The target is a bifunctional adenosylcobalamin biosynthesis protein from Alphaproteobacteria, an enzyme of coenzyme B12 assembly, and the sequence may cover just one domain. Its site combines helices and loops, with a largely hydrophobic surface bordered by polar and charged side chains.

Target sequence: MKRLLVIGGARSGKSRYAEERLEALPGRLGYIATAQAHDAEMAARIDLHRGRRGERWETCEAPCDLAEAIARMAGRCDALLVDCLTLWLSNLMLGAHSLVEGREGLIEAVAACPVPIALIGNEVGLGIVPDNALARQFRDEAGLLNQAVAKVVEEVVMVAAGLPLSFKSV

Starting 70-residue minibinder: QRLRLLLRQIDKNGIEMTADEETDKTVIFKAVDLKTGKEYPKARFTKQPDITVEEGFQLYPYVHNLVFGN

The predicted pose of the binder on its target:
């Protein structure tokens, strides 16, 4: 594995799949969490990593500065897991950060990452279209972000019902 | 003097959104699904000309449900 994008819905098994792909690699593993501070759901995911013999896993919280976190963690770990692009995008929108600069910085950091990296994103285009303009913009931007990341990774997997389907393998 | 009730809203899906704290630059808000009682974590919204506080209130629980499920 070099660079991997894992997409899927909520409770699809996508995080478990991405974790297993990294755990098959040797060395220290970095977990980059993008949830906002005090997010109990993200805290539970972090605790699950620690409960799964967490001596391999080092956690970094990066709700907005994802590109910087990737570069920093690549110097400390032998493989990285980003969980997740979808929350990261919403954090940029809520925080009035540039989406263009954020996306460009992420793509550069992923392309330059010297260790294997997996990124988790939600497939949002198959869901119910939200009835407010900002949520529709988010849906569109999330789709474009997944496409931009997919162009710079060697492997794209969609996980549905706990089962992986390869969309890209180079 | 800000009236906090002006920032208490219930969307069409029954999500109650209230401002927990507000400054001249940011709003920290809380969202609760009144049907299920689910409390979403507090989120920070930076005031910006293109996006209203109400739109930010509606975006956060929508995305949280996409990522974590309901």
């Amino acid at each position: 594995m070099k660079r991997l994008l894992v997409i899927g819905g909520a409770r699809s098994g996508k995080s478990r799949y991405a974790e297993e792909r990294l755990e098959a690699l040797p060395g220290r593993l970095g977990y980059i969490a993008t949830a906002q501070a005090h997010d109990a759901e993200m805290a539970a995911r972090i605790d699950l990593h620690r409960g799964r013999r967490g001596e391999r896993w080092e956690t970094c919280e990066a709700p907005c500065d994802l590109a910087e976190a990737i570069a920093r963690m690549a110097g400390r770990c032998d493989a990285l897991l980003v969980d997740c692009l979808t929350l990261w995008l919403s954090n940029l929108m809520l925080g009035a950060h540039s989406l263009v600069e954020g996306r460009e910085g992420l793509i550069e950091a992923v392309a330059a990452c010297p260790v294997p990296i997996a990124l988790i994103g939600n497939e949002v285009g198959l869901g119910i279209v939200p009835d407010n303009a900002l949520a529709r913009q988010f849906r569109d931007e999330a789709g474009l972000l997944n496409q931009a990341v997919a162009k710079v990774v060697e492997e794209v997997v969609m996980v549905a019902a706990g089962l992986p389907l390869s969309f890209k393998s180079v | 003097q800000r009236l906090r009730l002006l920032l208490r809203q219930i969307d069409k899906n029954g999500i109650e959104m209230t401002a927990d704290e507000e400054t001249d630059k940011t709003v920290i808000f809380k969202a609760v699904d009144l049907k299920t009682g689910k409390e979403y974590p507090k989120a920070r919204f930076t005031k910006q000309p293109d996006i209203t506080v109400e739109e930010g209130f509606q975006l956060y629980p929508y995305v949280h449900n996409l990522v974590f499920g309901n």

The binder lays its helix against target residues including L87, L94 and F138, while a strand runs beside L94 to A96. All structures and binding effects here come from computation, not measurement. Each step edits the incumbent, the best design so far, and every edit refers to a binder position.

Problem 1. What does K12R+L66I, in a loop and the helix, do?

Solution. Predicted binding is essentially unchanged. K12's salt bridge to target D131 disappears with arginine, while I66 keeps the backbone hydrogen bond to target N122 and the packing on V124, and also packs against N122. The salt bridge may be dispensable, unless the edits offset each other. The starting design remains the incumbent.

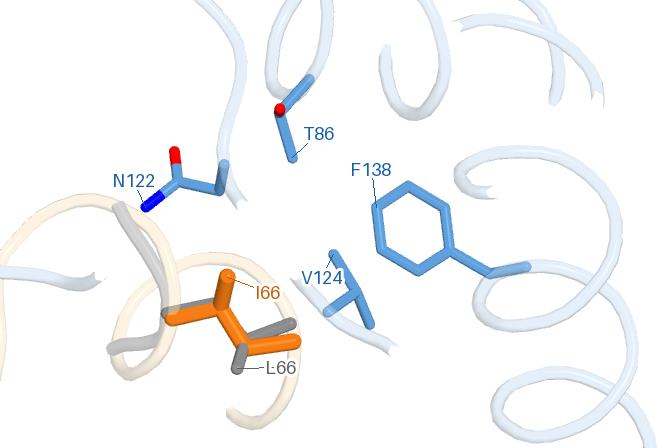
L66I near target N122 and V124, with the old side chain gray, the new one orange and target residues blue. In every panel, a dashed line is a polar contact in that particular model; the description keeps to bonds found in a majority of the models.

Problem 2. How does the helix respond to V63A?

Solution. The edit leaves predicted binding about the same. Valine touches target S90 and F138, and alanine retains only F138, suggesting that the S90 contact contributes little. The incumbent keeps valine.

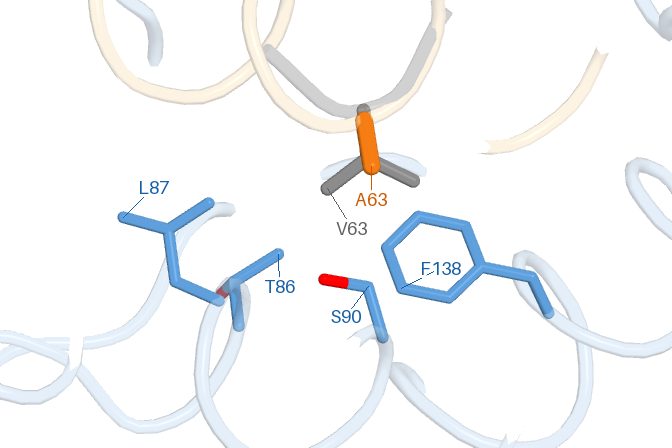
V63A beside target S90 and F138.

Problem 3. What follows from F45Y+V67G, in the strand and helix?

Solution. Predicted binding is reduced, and the variant cannot be placed reliably. In the incumbent, F45 rests on target L94, and V67 on target C84, T86 and L87. Glycine removes that packing surface and tends to loosen helices, while tyrosine adds a polar hydroxyl. Either could be responsible, and neither is kept.

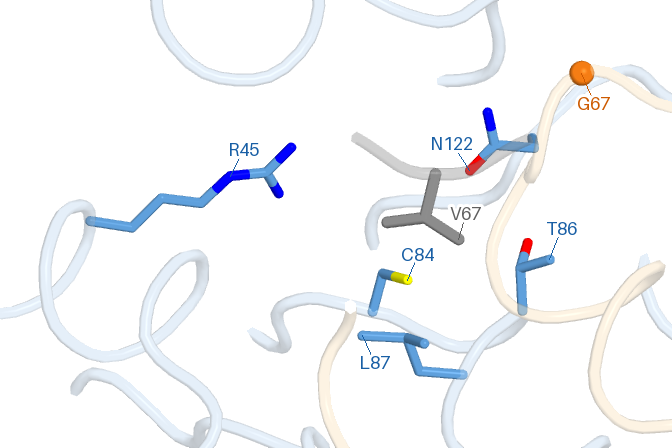
V67G, laid onto the incumbent's pose, near target C84, T86 and L87.

Problem 4. What happens with F68N, at the end of the helix?

Solution. There is no real change in predicted binding. The ring's contacts with target E41, M42, R45 and L87 vanish, and asparagine finds no lasting partner. Binder K42 gains a backbone hydrogen bond to target H38, which may compensate, or the ring may simply add little. The incumbent stands.

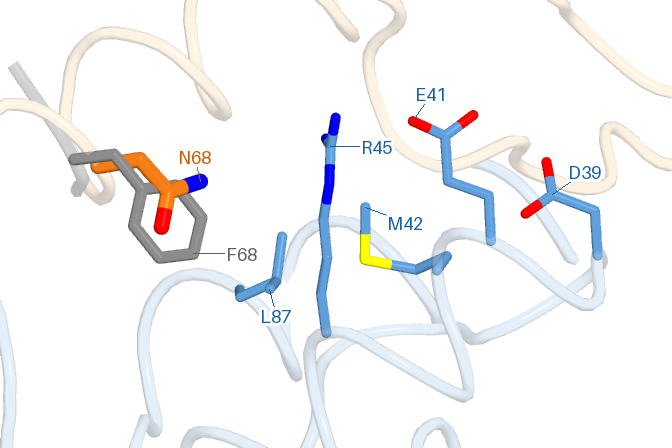
F68N near target E41, M42, R45 and L87.

Problem 5. Both edits in Q58S+Y62T shorten helix side chains. With what result?

Solution. Predicted binding is reduced. Position 58 only grazes target N132 either way, but threonine loses the tyrosine's packing on target P130, A135 and F138. Binder L59 also leaves target L94, while L66 gains contact with target N122. The missing ring is the likelier cause, though it is not tested alone. Both edits are discarded.

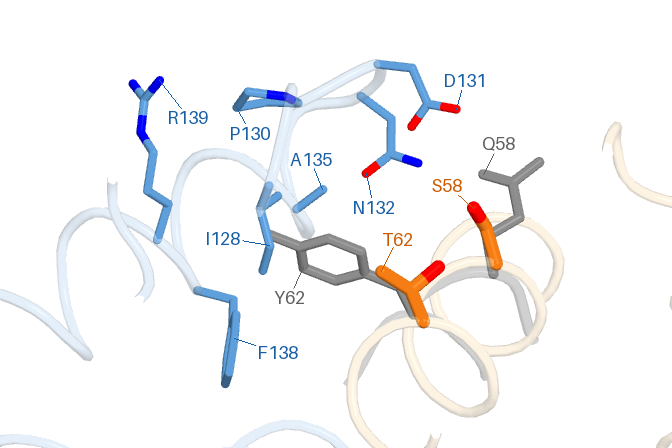
Q58S+Y62T near target P130, N132, A135 and F138.

Problem 6. How does Q58Y+L59R, also in the helix, fare?

Solution. It sharply reduces predicted binding, leaving no dependable pose. L59 normally sits among target M93, L94, L134, A135 and F138, an oily pocket where arginine's charge would be costly to bury. Tyrosine's bulk beside target N132 could also contribute. The incumbent stays.

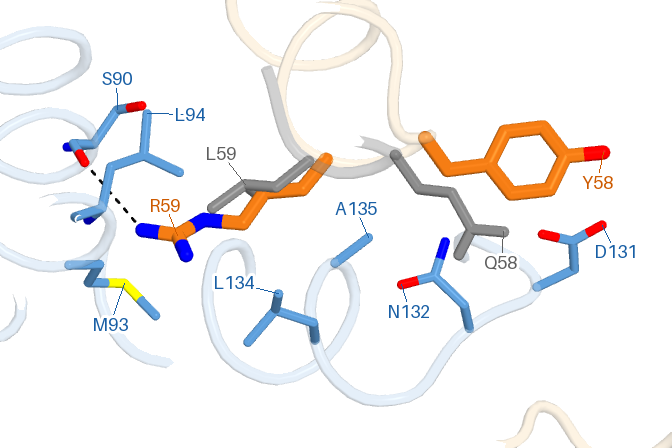
Q58Y+L59R near target M93, L94, N132 and L134.

Problem 7. What about two helix glutamines, L59Q+L66Q?

Solution. Predicted binding is reduced, and the binder's position becomes uncertain. Polar amides replace the leucine in the hydrophobic pocket and the one against target V124. Together with step 6, this suggests that position 59 needs a nonpolar side chain, although both steps carry a second edit. The pair is dropped.

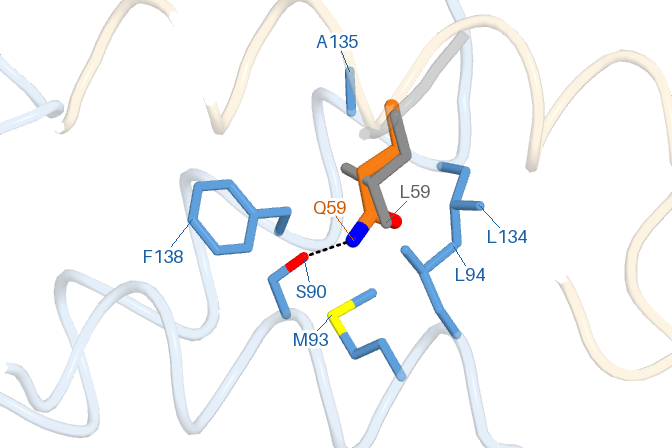
L59Q among target M93, L94, L134, A135 and F138.

Problem 8. F45D+Q58K puts charges in the strand and helix. What is the effect?

Solution. Predicted binding is greatly reduced, with no trustworthy model of the complex. Aspartate is a poor substitute for a ring covering target L94, and probably matters more than lysine at position 58, which has little contact with target N132 to lose. Neither edit survives.

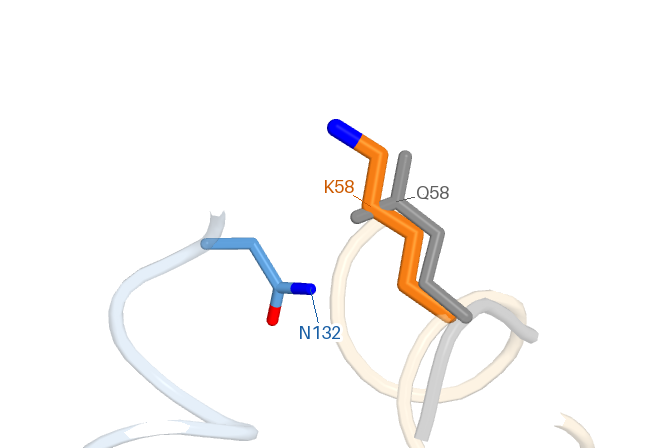
Q58K beside target N132.

Problem 9. What do leucines in the strand and helix, R44L+V67L, do?

Solution. They improve predicted binding. R44 only brushes target Q36 and L94, whereas L44 packs against target H38 and makes a backbone hydrogen bond to Q36. L67 holds target T86 and L87 but gives up C84 and a backbone hydrogen bond to R45. Binder F29 now reaches target L94, while binder P41, E55 and Y60 lose contacts. Closer seating of the strand may explain the gain, but this step cannot separate the edits. The variant becomes the incumbent.

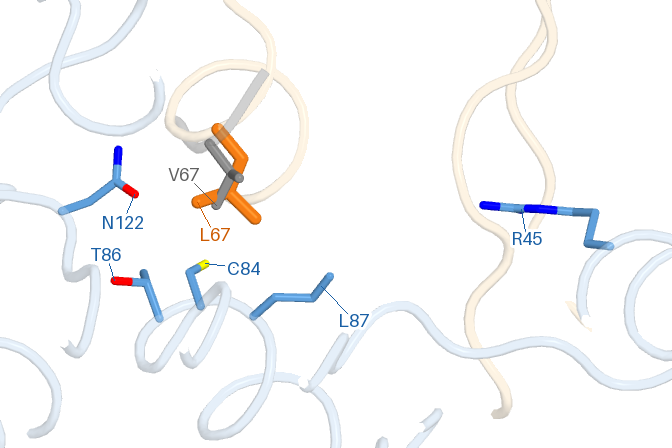
V67L near target R45, C84, T86 and L87.

Problem 10. Where does K42T+G56Y, in a loop and the helix, lead?

Solution. Predicted binding is much reduced, and no convincing pose emerges. Threonine cannot reproduce K42's salt bridge to target D39. G56 lies at the edge of contact with target L94 and L134, where a tyrosine may not fit. Either explanation is plausible, and the incumbent is retained.

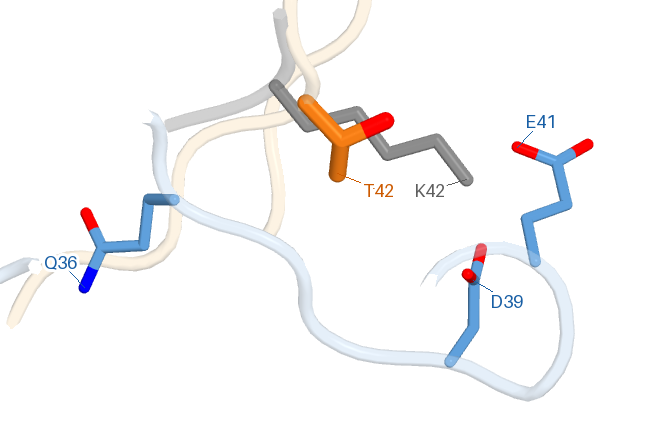
K42T, laid onto the incumbent's pose, near target Q36, D39 and E41.

Problem 11. What comes of two beta-branched residues, F45V+L67T?

Solution. A large reduction in predicted binding follows, and the pose is unresolved. Valine offers target L94 less surface than phenylalanine does, and threonine brings a hydroxyl where leucine meets target T86 and L87. Both could weaken hydrophobic packing, and both are set aside.

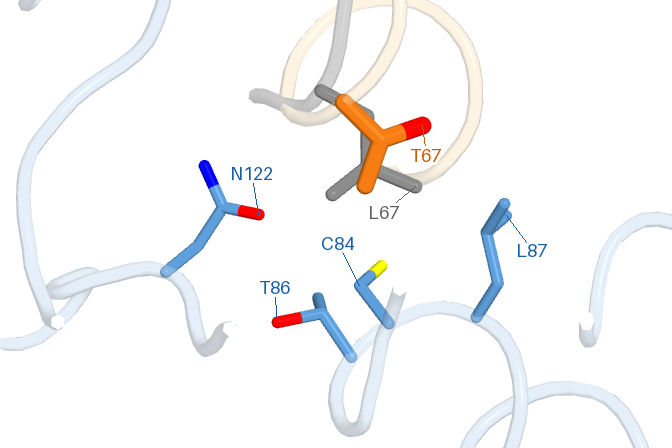
L67T near target T86 and L87.

Problem 12. Does N65R, in the helix, make a difference?

Solution. Predicted binding is improved. Asparagine has no stable contact with the target, and arginine only skims target A10, although binder F68 gains a backbone hydrogen bond to target R11. Arginine favors helices more than asparagine does and may steady this segment, but the contacts explain little. N65R joins the incumbent.

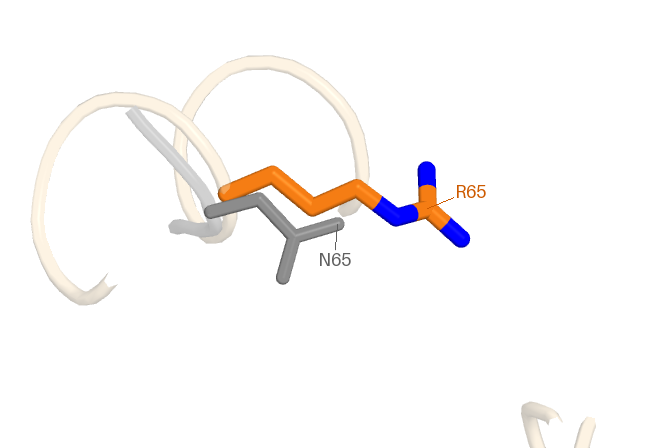
N65R, with no target residue close enough to be drawn.

Problem 13. L44R restores the strand's original residue. What happens?

Solution. Predicted binding is strongly reduced. Leucine's packing on target H38 gives way to glancing contacts with target Q36, H38 and L94. This single edit shows that the prediction favors leucine in this background, perhaps because it is more compact and uncharged. L44 stays.

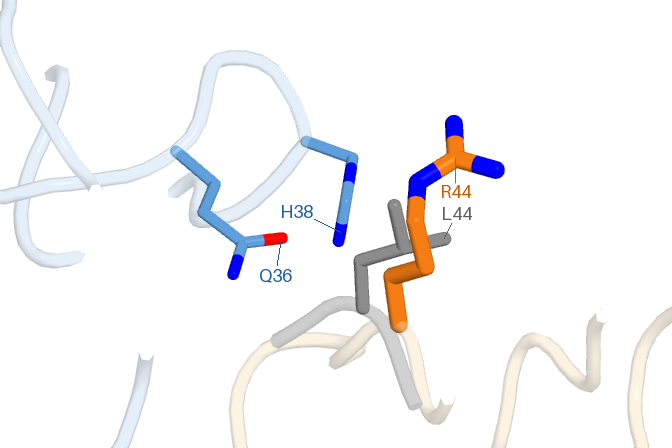
L44R beside target Q36 and H38.

Problem 14. How does L67V+F68Y, at the end of the helix, compare?

Solution. Predicted binding is greatly improved. V67 keeps target T86 but loses L87. Y68 lightly touches target A10, R11, A35 and L87, in place of F68's backbone hydrogen bond to R11. Farther away, binder K42 packs on target Q36 and binder Q48 gains a hydrogen bond to the target M93 backbone, while L44 loses its packing on target H38. The binder may be settling differently as a whole, and neither edit can take sole credit. This is the new incumbent.

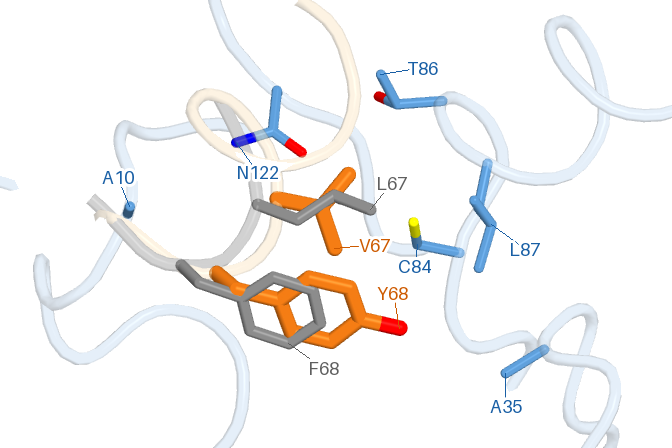
L67V+F68Y near target A10, A35, T86 and L87.

Problem 15. What does T46L do in the strand?

Solution. It reduces predicted binding substantially. Leucine preserves the backbone hydrogen bond with target L94 and the packing on G95 and A96, yet binder F29, P41 and K42 lose their packing on target L94, A35 and Q36, respectively. Threonine suits strands well, and leucine may shift this one and its neighbors. T46 is retained.

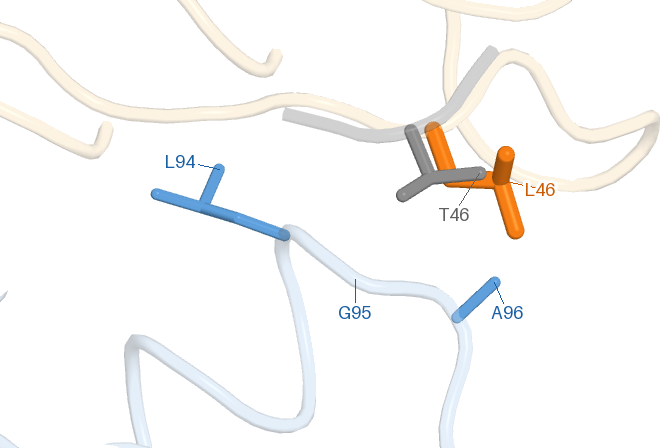
T46L beside target L94, G95 and A96.

Problem 16. E39Q removes a charge from a loop. Does that matter?

Solution. Predicted binding is effectively unchanged. Both side chains hydrogen-bond to and pack against target H38, so the charge appears unnecessary. The incumbent keeps glutamate.

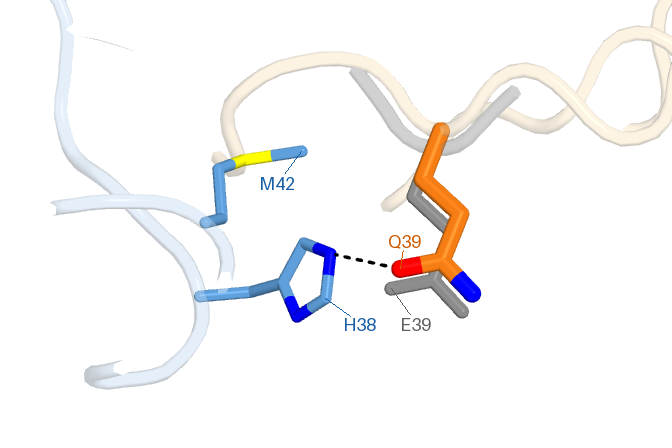
E39Q near target H38 and M42.

Problem 17. What is the result of Q48T+H64F, in a loop and the helix?

Solution. Predicted binding is reduced. Q48 hydrogen-bonds to the backbone of target M93 and L94 and packs on A96, whereas the shorter threonine merely grazes A96. Position 64 has no persistent contact before or after, and binder L59 gains target M93. The lost hydrogen bonds are the likelier cause, and neither edit is adopted.

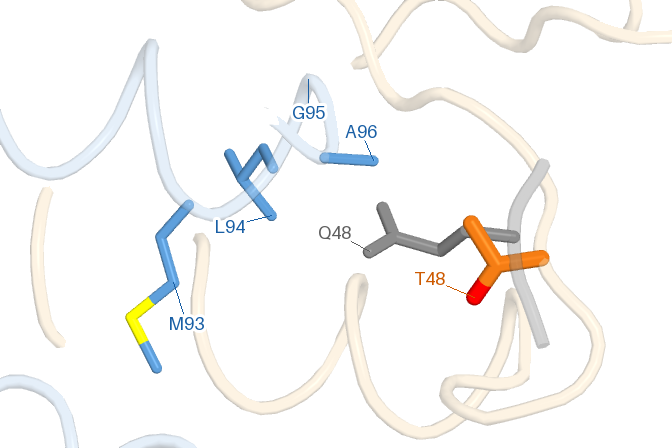
Q48T near target M93, L94 and A96.

Problem 18. How does the strand take F45W?

Solution. Predicted binding is markedly reduced. Tryptophan still lies against target L94, so the contacts do not account for the loss. Since every variant replacing F45 fares worse, the position may need phenylalanine's particular size and nonpolar ring, though only this edit is tested alone. F45 remains.

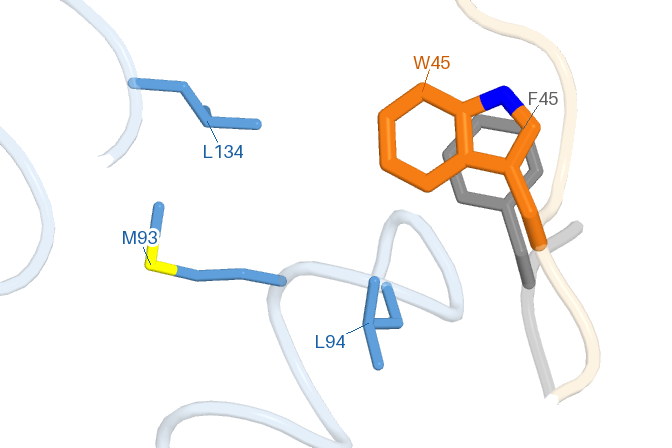
F45W near target M93, L94 and L134.

Problem 19. What does F29M+I51T, in another strand and a loop, do?

Solution. The pair reduces predicted binding by a wide margin. M29 still meets target L94, and T51 target L134. Binder K12, E55 and Q58 gain contacts, but P41 and K42 lose their packing on target A35 and Q36, and Q48 loses its hydrogen bond to target L94. A flexible methionine and a polar threonine may support the interface less firmly. The incumbent holds.

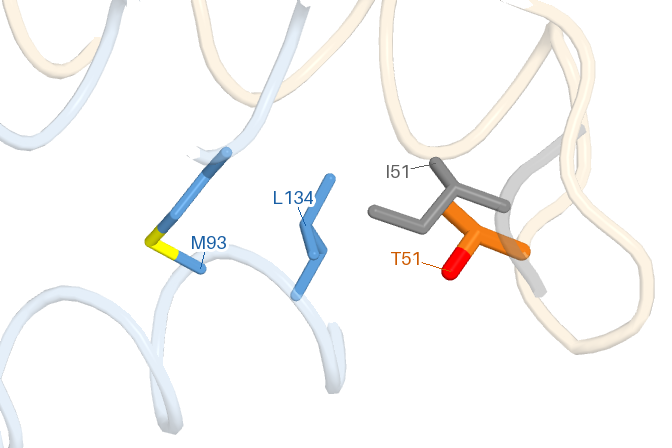
F29M+I51T, showing I51T near target M93 and L134.

The best design comes from step 14 and carries R44L+N65R+F68Y, with position 67 back at valine. Its predicted binding is greatly improved over the start, and its interface is modelled with confidence.

Final sequence: QRLRLLLRQIDKNGIEMTADEETDKTVIFKAVDLKTGKEYPKALFTKQPDITVEEGFQLYPYVHRLVYGN

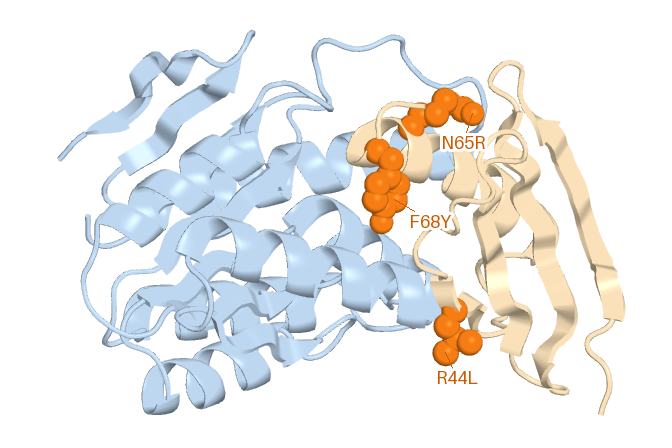
The final complex, with the target pale blue, the binder pale orange and side chains that differ from the start as orange spheres.

The predictions favor a binder that covers the target's L94, L134, A135 and F138 with well-fitted nonpolar side chains: F29 and F45 on L94, I51 on L134, L59 in the pocket, and Y62 across target P130, A135 and F138. Around this core, they favor T46 pairing with the target L94 backbone and a Q48 long enough to hydrogen-bond to the target backbone at M93 and L94. Leucine is preferred to arginine at binder position 44, arginine to asparagine at 65, and V67 with Y68 at the end of the helix, where L66 rests on target V124. Binder positions 39 and 63 tolerate the modest changes tried.

The clearest things to avoid are tryptophan at 45, leucine at 46 and arginine at 44. Paired edits also argue, less directly, against polar or charged residues at 59, small ones at 45 or 62, and glycine or threonine at 67.